# Tuning a minibinder against an ACT domain protein

The target was an ACT domain-containing protein from Hyphomicrobiales, and the binder was a 76-residue miniprotein.

Target sequence: MTGKTSLQDLLASMEPVLIDGEFAFATVDGIPDTIVPLMSFREKEGITIIADIGQLEAAGVAYSFRCRQITLNVHSSLEAVGFLAAITACLSEAGMGVNPISAFYHDHLFIAEQNAAEALARLRALSRQSGV

Starting binder: SASSASSRVSALARIILKALGAKSYKDAKDGATVYFRDKDGREYQVRAPINPENAERIKKIFEELEKRYGVEIYLR

Predicted starting complex, target first:
Amino acid sequence: MTGKTSLQDLLASMEPVLIDGEFAFATVDGIPDTIVPLMSFREKEGITIIADIGQLEAAGVAYSFRCRQITLNVHSSLEAVGFLAAITACLSEAGMGVNPISAFYHDHLFIAEQNAAEALARLRALSRQSGV
Amino acid sequence: SASSASSRVSALARIILKALGAKSYKDAKDGATVYFRDKDGREYQVRAPINPENAERIKKIFEELEKRYGVEIYLR
Repeated sequence: MTGKTSLQDLLASMEPVLIDGEFAFATVDGIPDTIVPLMSFREKEGITIIADIGQLEAAGVAYSFRCRQITLNVHSSLEAVGFLAAITACLSEAGMGVNPISAFYHDHLFIAEQNAAEALARLRALSRQSGV
Repeated sequence: SASSASSRVSALARIILKALGAKSYKDAKDGATVYFRDKDGREYQVRAPINPENAERIKKIFEELEKRYGVEIYLR
């Protein structure tokens, strides 16, 4: 726990950061040696990965959902209540979907590339409003 | 396996590239993006070396792949 347990404290301190790079989702039987994925998740259909589009194209891997990454620069709590729900509600009100990944240190959001700039702006506004 | 969704997506990408004489993306200097949509509506894309010289042959290949794999294949 970060020493802040309230939803308002997490939202106020989350500091959304738009990460350089263009990413996408793919499903593979095995991850090519030339790809260093951001995330991998084994399903019964294959291995889902999130990776750099340049690496995917260079390996001849078909991909879906061109996206950008927004990292929430607050340490995540795997037991936090309501934090990601507030974020997804914020973006959903603007008609934007999001694919959140709760990693060990941070939550990361994967958002369609055409929505990334607006998503960043709305998350920053949410963070400012939560500090009041 | 050839029956898994991941196997079918991978096979389509490789077949498209092989049919165009490509071993990898770096053989596709003036390539185009090939899109395909599966029965669940998910759209995939792969970079492939399509040009005016192979475009008509590729249309025939796409038609056969669509029938074999139950997908829609297109360019934009």

The site spanned the target's strands around T27 and Y63, the neighboring loops and the helix residue E57. Every structure and binding outcome here came from computation, not measurement.

The starting design, which had no reliable predicted pose, was the first baseline. Each variant was built on the current baseline and compared with it. Swaps always refer to binder residues.

## 1. S6K, S24W and F36K

These swaps fell in the first helix, a loop and the first strand, none with known contacts. The predicted grip loosened. The pose remained uncertain, leaving no contacts to explain why.

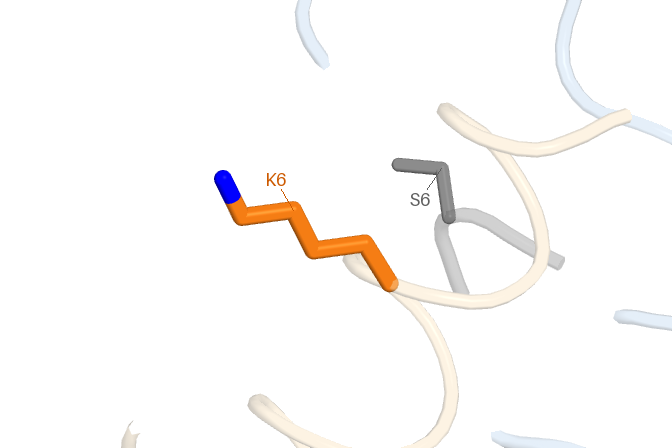
S6K, with the old binder laid onto the new pose and no target residue in range; close-ups show old side chains in gray, new ones in orange and target residues in blue. Dashes in these pictures mark polar contacts in a single prediction; the description keeps to bonds found in a majority of the models.

## 2. E43Y

An aromatic ring replaced an acid in the second strand, whose partners were unknown. This variant was predicted to bind less tightly, and it still lacked a dependable pose.

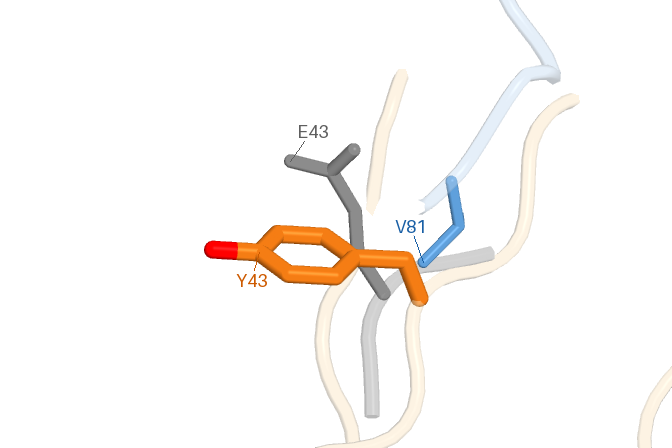
E43Y with target V81, the old binder laid onto the new pose.

## 3. V9I

This swap slightly enlarged a hydrophobic side chain in the first helix, again without known contacts. The modelled interaction was undermined, with no settled interface to suggest a cause.

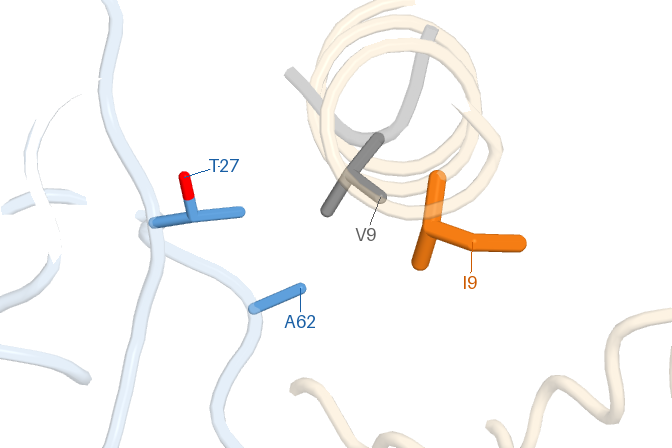
V9I with target T27 and A62.

## 4. S24H and E43A

The loop serine became histidine and the strand glutamate became alanine; neither had an established partner. The pair made a poorer predicted binder, and its placement stayed unresolved.

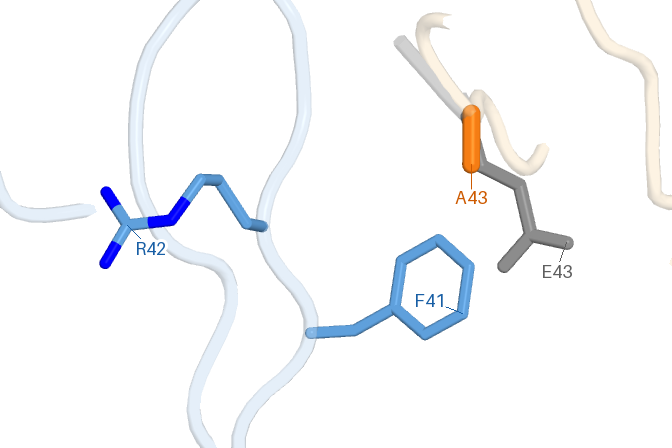
E43A with target F41 and R42, the old binder laid onto the new pose.

## 5. Y25W

A loop tyrosine with no assigned contacts became a larger aromatic. The predicted grip neither tightened nor loosened. The pose was still unclear, and the starting design remained the baseline.

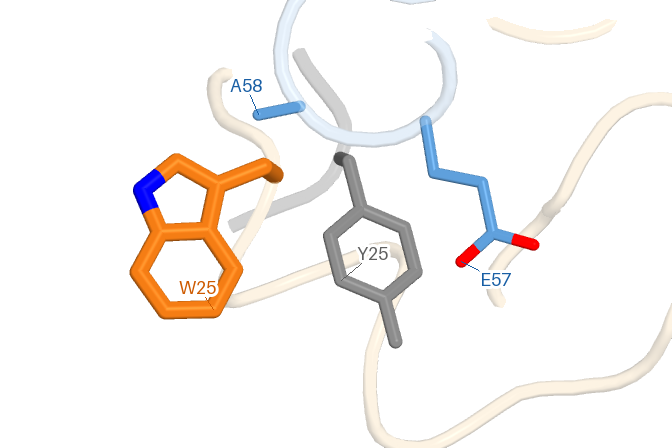
Y25W with target E57 and A58.

## 6. Y25F and Y44W

Two tyrosines without known partners changed, one in the loop and one in the second strand. The model suggested that this variant may well bind more tightly, and it became the baseline.

A credible pose emerged. F25 rested against target A58, while W44 lay across target T27, A62, Y63 and S64. Tryptophan's broad ring plausibly anchored the binder on these strands, though the swaps were not tested separately.

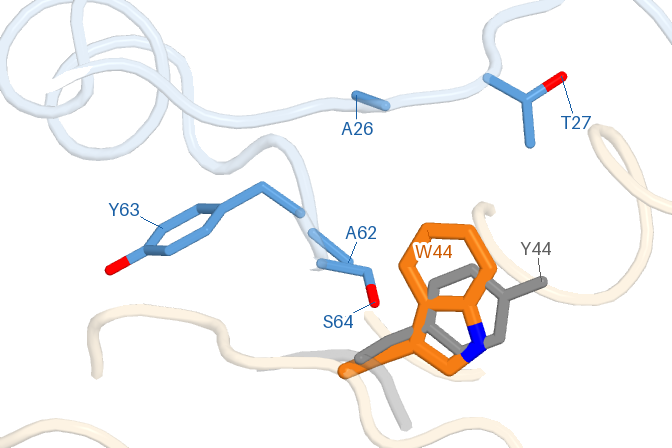
Y44W with target A26, T27, A62, Y63 and S64.

## 7. F25M

Flexible methionine replaced the ring that touched target A58. The predicted interaction was preserved, and the baseline kept F25. M25 leaned on target A59 and G60 instead, suggesting that the position had no strict need for a ring.

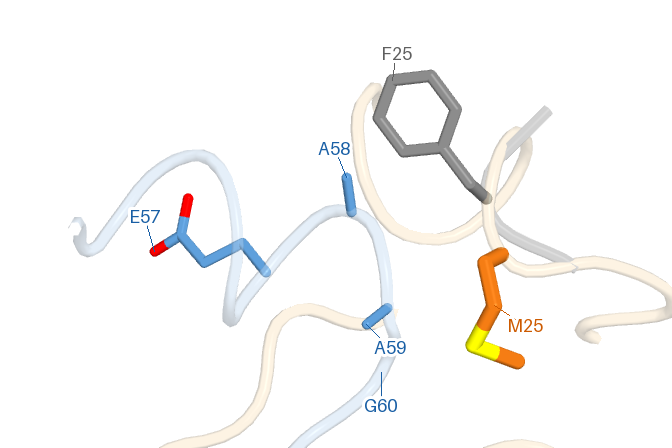
F25M with target E57, A58, A59 and G60.

## 8. F25K and R47F

F25 had rested on target A58, and R47, in the second strand, on target E57. Changing both gave a better predicted binder and a new baseline.

K25 made no lasting target contact, F47 lay against E57, and binder S4 gained a hydrogen bond to target D29. Arginine might seem the natural partner for glutamate, but R47 had shown only packing, which a ring can also supply. Either swap could have driven the gain.

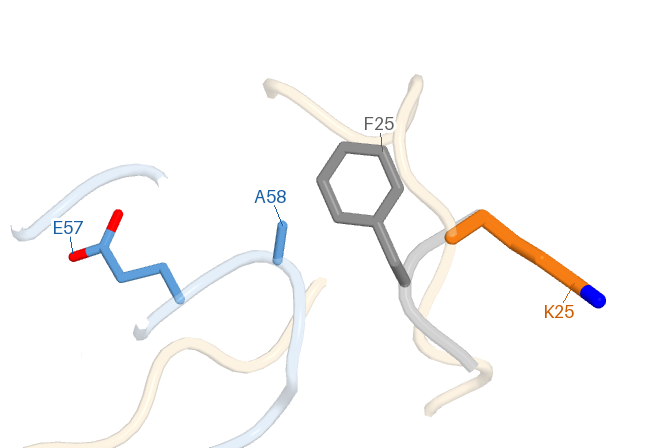
F25K with target E57 and A58.

## 9. S10Q

S10, in the first helix, only grazed target T27. With glutamine there, the predicted grip tightened greatly, and the swap joined the baseline.

Q10 hydrogen-bonded to the backbone of target T27 and A62 and pressed against V28 and A62. Binder Q45 also gained a hydrogen bond to target Y63. Glutamine's longer reach probably let its amide, both a donor and an acceptor, tie together backbone groups that serine could not span.

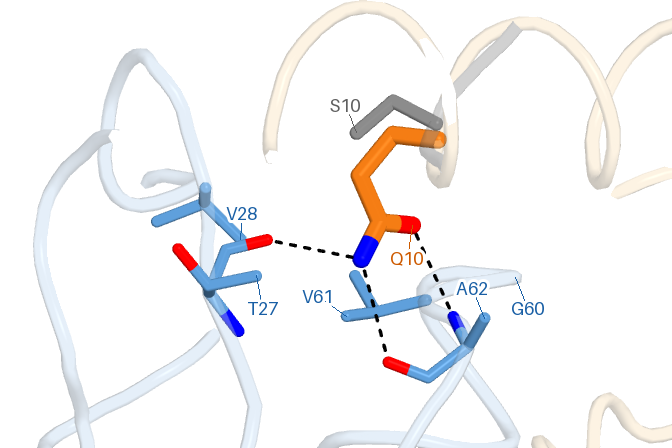
S10Q with target T27, V28, G60, V61 and A62.

## 10. K25F and F47R

These swaps reversed variant 8, replacing K25, which had no stable contact, and F47, which touched target E57. The result was expected to bind less tightly and was dropped.

F25 now met target G60, and R47 lay against E57 without a salt bridge. The preference for K25 with F47 held, although the contacts did not explain it.

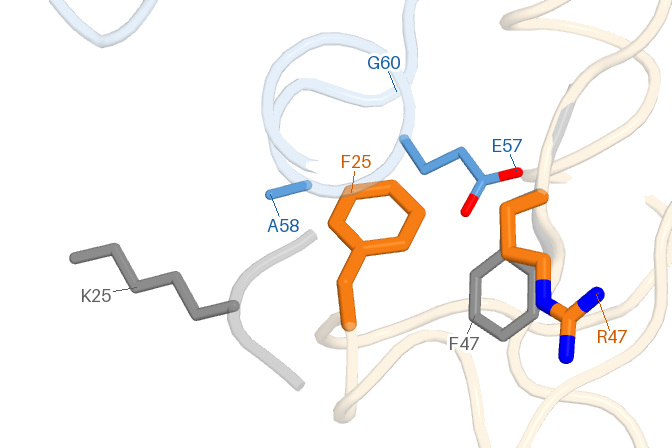
K25F and F47R with target E57, A58 and G60.

## 11. S6A, Q45L and V46L

Helix residue S6 touched target T27 and V28 and hydrogen-bonded to D29 and the E45 backbone. In the second strand, Q45 met target Y63 through packing and both backbone and side-chain hydrogen bonds, while V46 touched G60 and A62. The three swaps strengthened the modelled interaction and were all carried forward.

A6 kept its packing and its backbone bond to target E45. L45 kept the backbone bond to Y63 and lay against Y63 and R66. L46 only brushed target G60, V61 and A62, and binder Q10 shifted its packing from A62 to V61. The lost side-chain hydrogen bonds were apparently dispensable, perhaps because nonpolar groups cost less to bury, but no single swap could be credited.

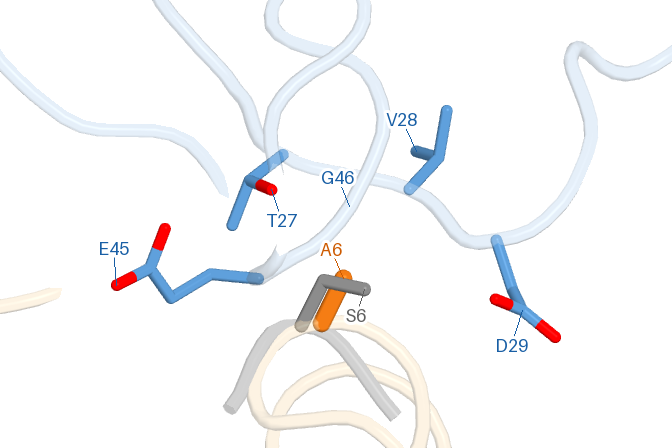
S6A with target T27, V28, D29, E45 and G46.

## 12. G31R

G31 sat in a loop with no persistent target contact. Arginine made a poorer predicted binder and was not kept. It found no steady partner either, so any cost may have come from losing glycine's backbone freedom.

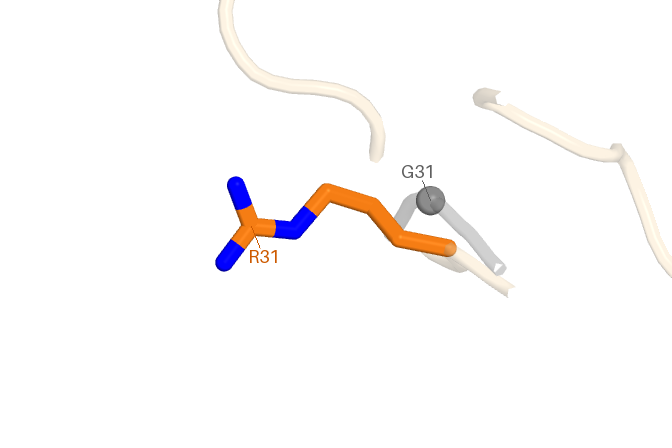
G31R, with no target residue close enough to draw.

## 13. Q10L and L45P

Q10 bonded to the backbone of target T27 and A62, and L45 to that of Y63. With both replaced, the predicted grip loosened sharply, and the variant was discarded.

The pose became unreliable. Leucine's side chain cannot hydrogen-bond, while proline lacks a backbone NH and tends to disrupt strands, so either could have been responsible.

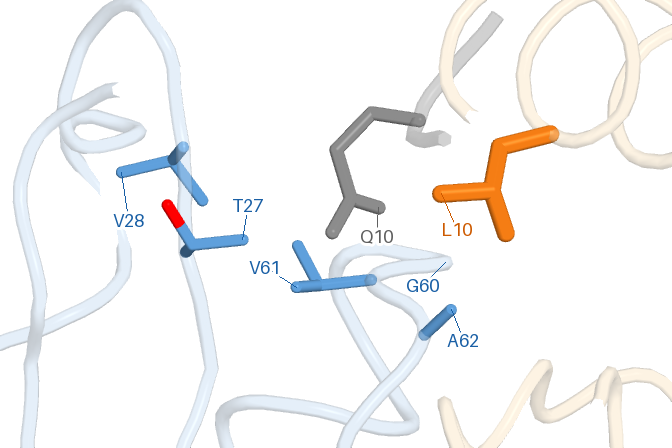
Q10L with target T27, V28, G60, V61 and A62, the variant laid onto the earlier pose.

## 14. E43V and L46F

The backbone of E43 hydrogen-bonded to target S64, and L46 skimmed target G60, V61 and A62. This variant was predicted to bind far less tightly, so the baseline stood.

V43 retained the S64 bond. F46 pressed on A62, while binder Q10 traded its packing on target V28 for A62. The bulky ring may have crowded Q10, though losing the glutamate could also have mattered.

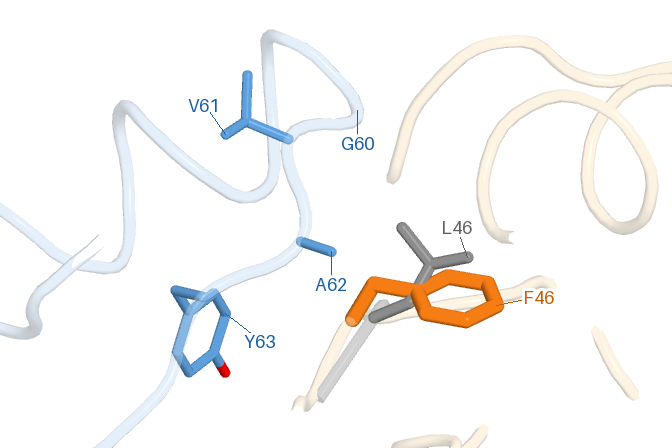
L46F with target G60, V61, A62 and Y63.

## 15. A5S, L45Q and F47R

Helix residue A5 touched target E45, L45 lay against Y63 and R66, and F47 against E57. Making all three polar undermined the modelled interaction, and the swaps were dropped.

Every position kept its partners, so the contacts offered no explanation. Burying polar groups without new hydrogen bonds was one possible cost.

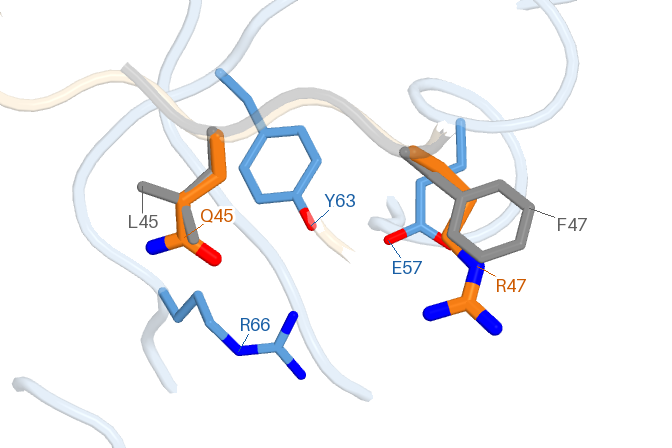
L45Q and F47R with target E57, Y63 and R66.

## 16. S4H, L17K and L45I

Loop residue S4 hydrogen-bonded to target D29, helix residue L17 touched G60, and L45 met Y63 and R66. Together, the swaps made a poorer predicted binder.

H4 lost the D29 bond, K17 scarcely reached G60, and binder Q10 slipped off target V28. I45 kept leucine's contacts, so the losses elsewhere seemed the likelier cause.

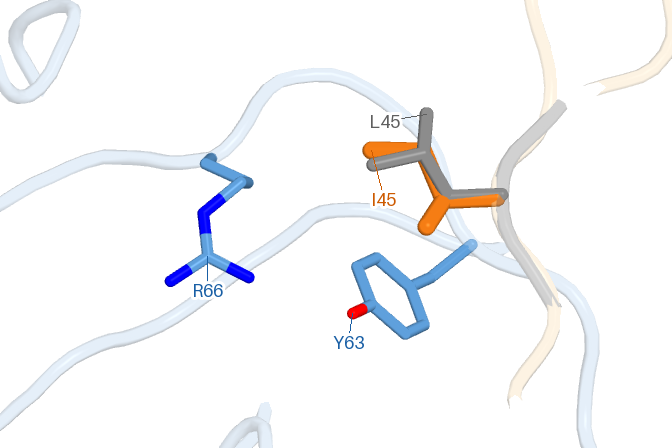
L45I with target Y63 and R66.

## What this target wants

Variant 11 was the best design overall, carrying S6A, S10Q, F25K (from the original Y25), Y44W, Q45L, V46L and R47F. It had a confidently modelled interface and was predicted to bind far better than the start.

Final binder: SASSAASRVQALARIILKALGAKSKKDAKDGATVYFRDKDGREWLLFAPINPENAERIKKIFEELEKRYGVEIYLR

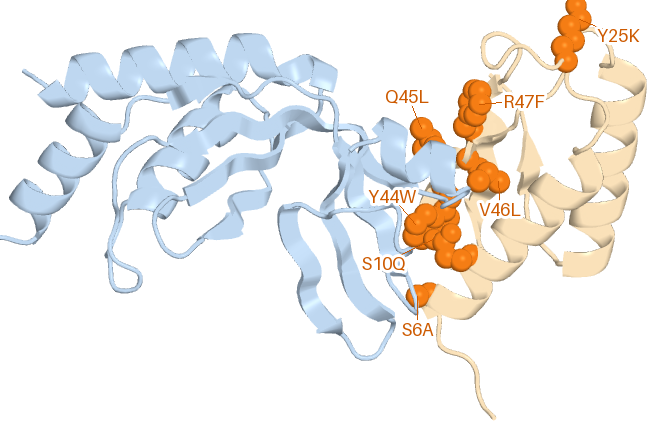
The final complex, with the target in pale blue, the binder in pale orange and side chains changed from the start as orange spheres.

The predictions favored a binder that grips the target's backbone with both a helix and a strand. The clearest single gain was glutamine at binder position 10, reaching the backbone of target T27 and A62. The strand contributed a broad aromatic at 44, leucine at 45 with its backbone bonded to target Y63, and phenylalanine at 47 against E57, although these side chains were only tested in combinations.

Around that core, the favored design kept small residues at 5 and 6 near target E45, serine at 4 for D29, and hydrophobic L17 and F36 against G60 and A62. Position 25 needed no direct contact.

The predictions disfavored arginine at 31. Combinations that removed Q10 while putting proline at 45, paired valine at 43 with a ring at 46, or restored arginine at 47 also fared worse.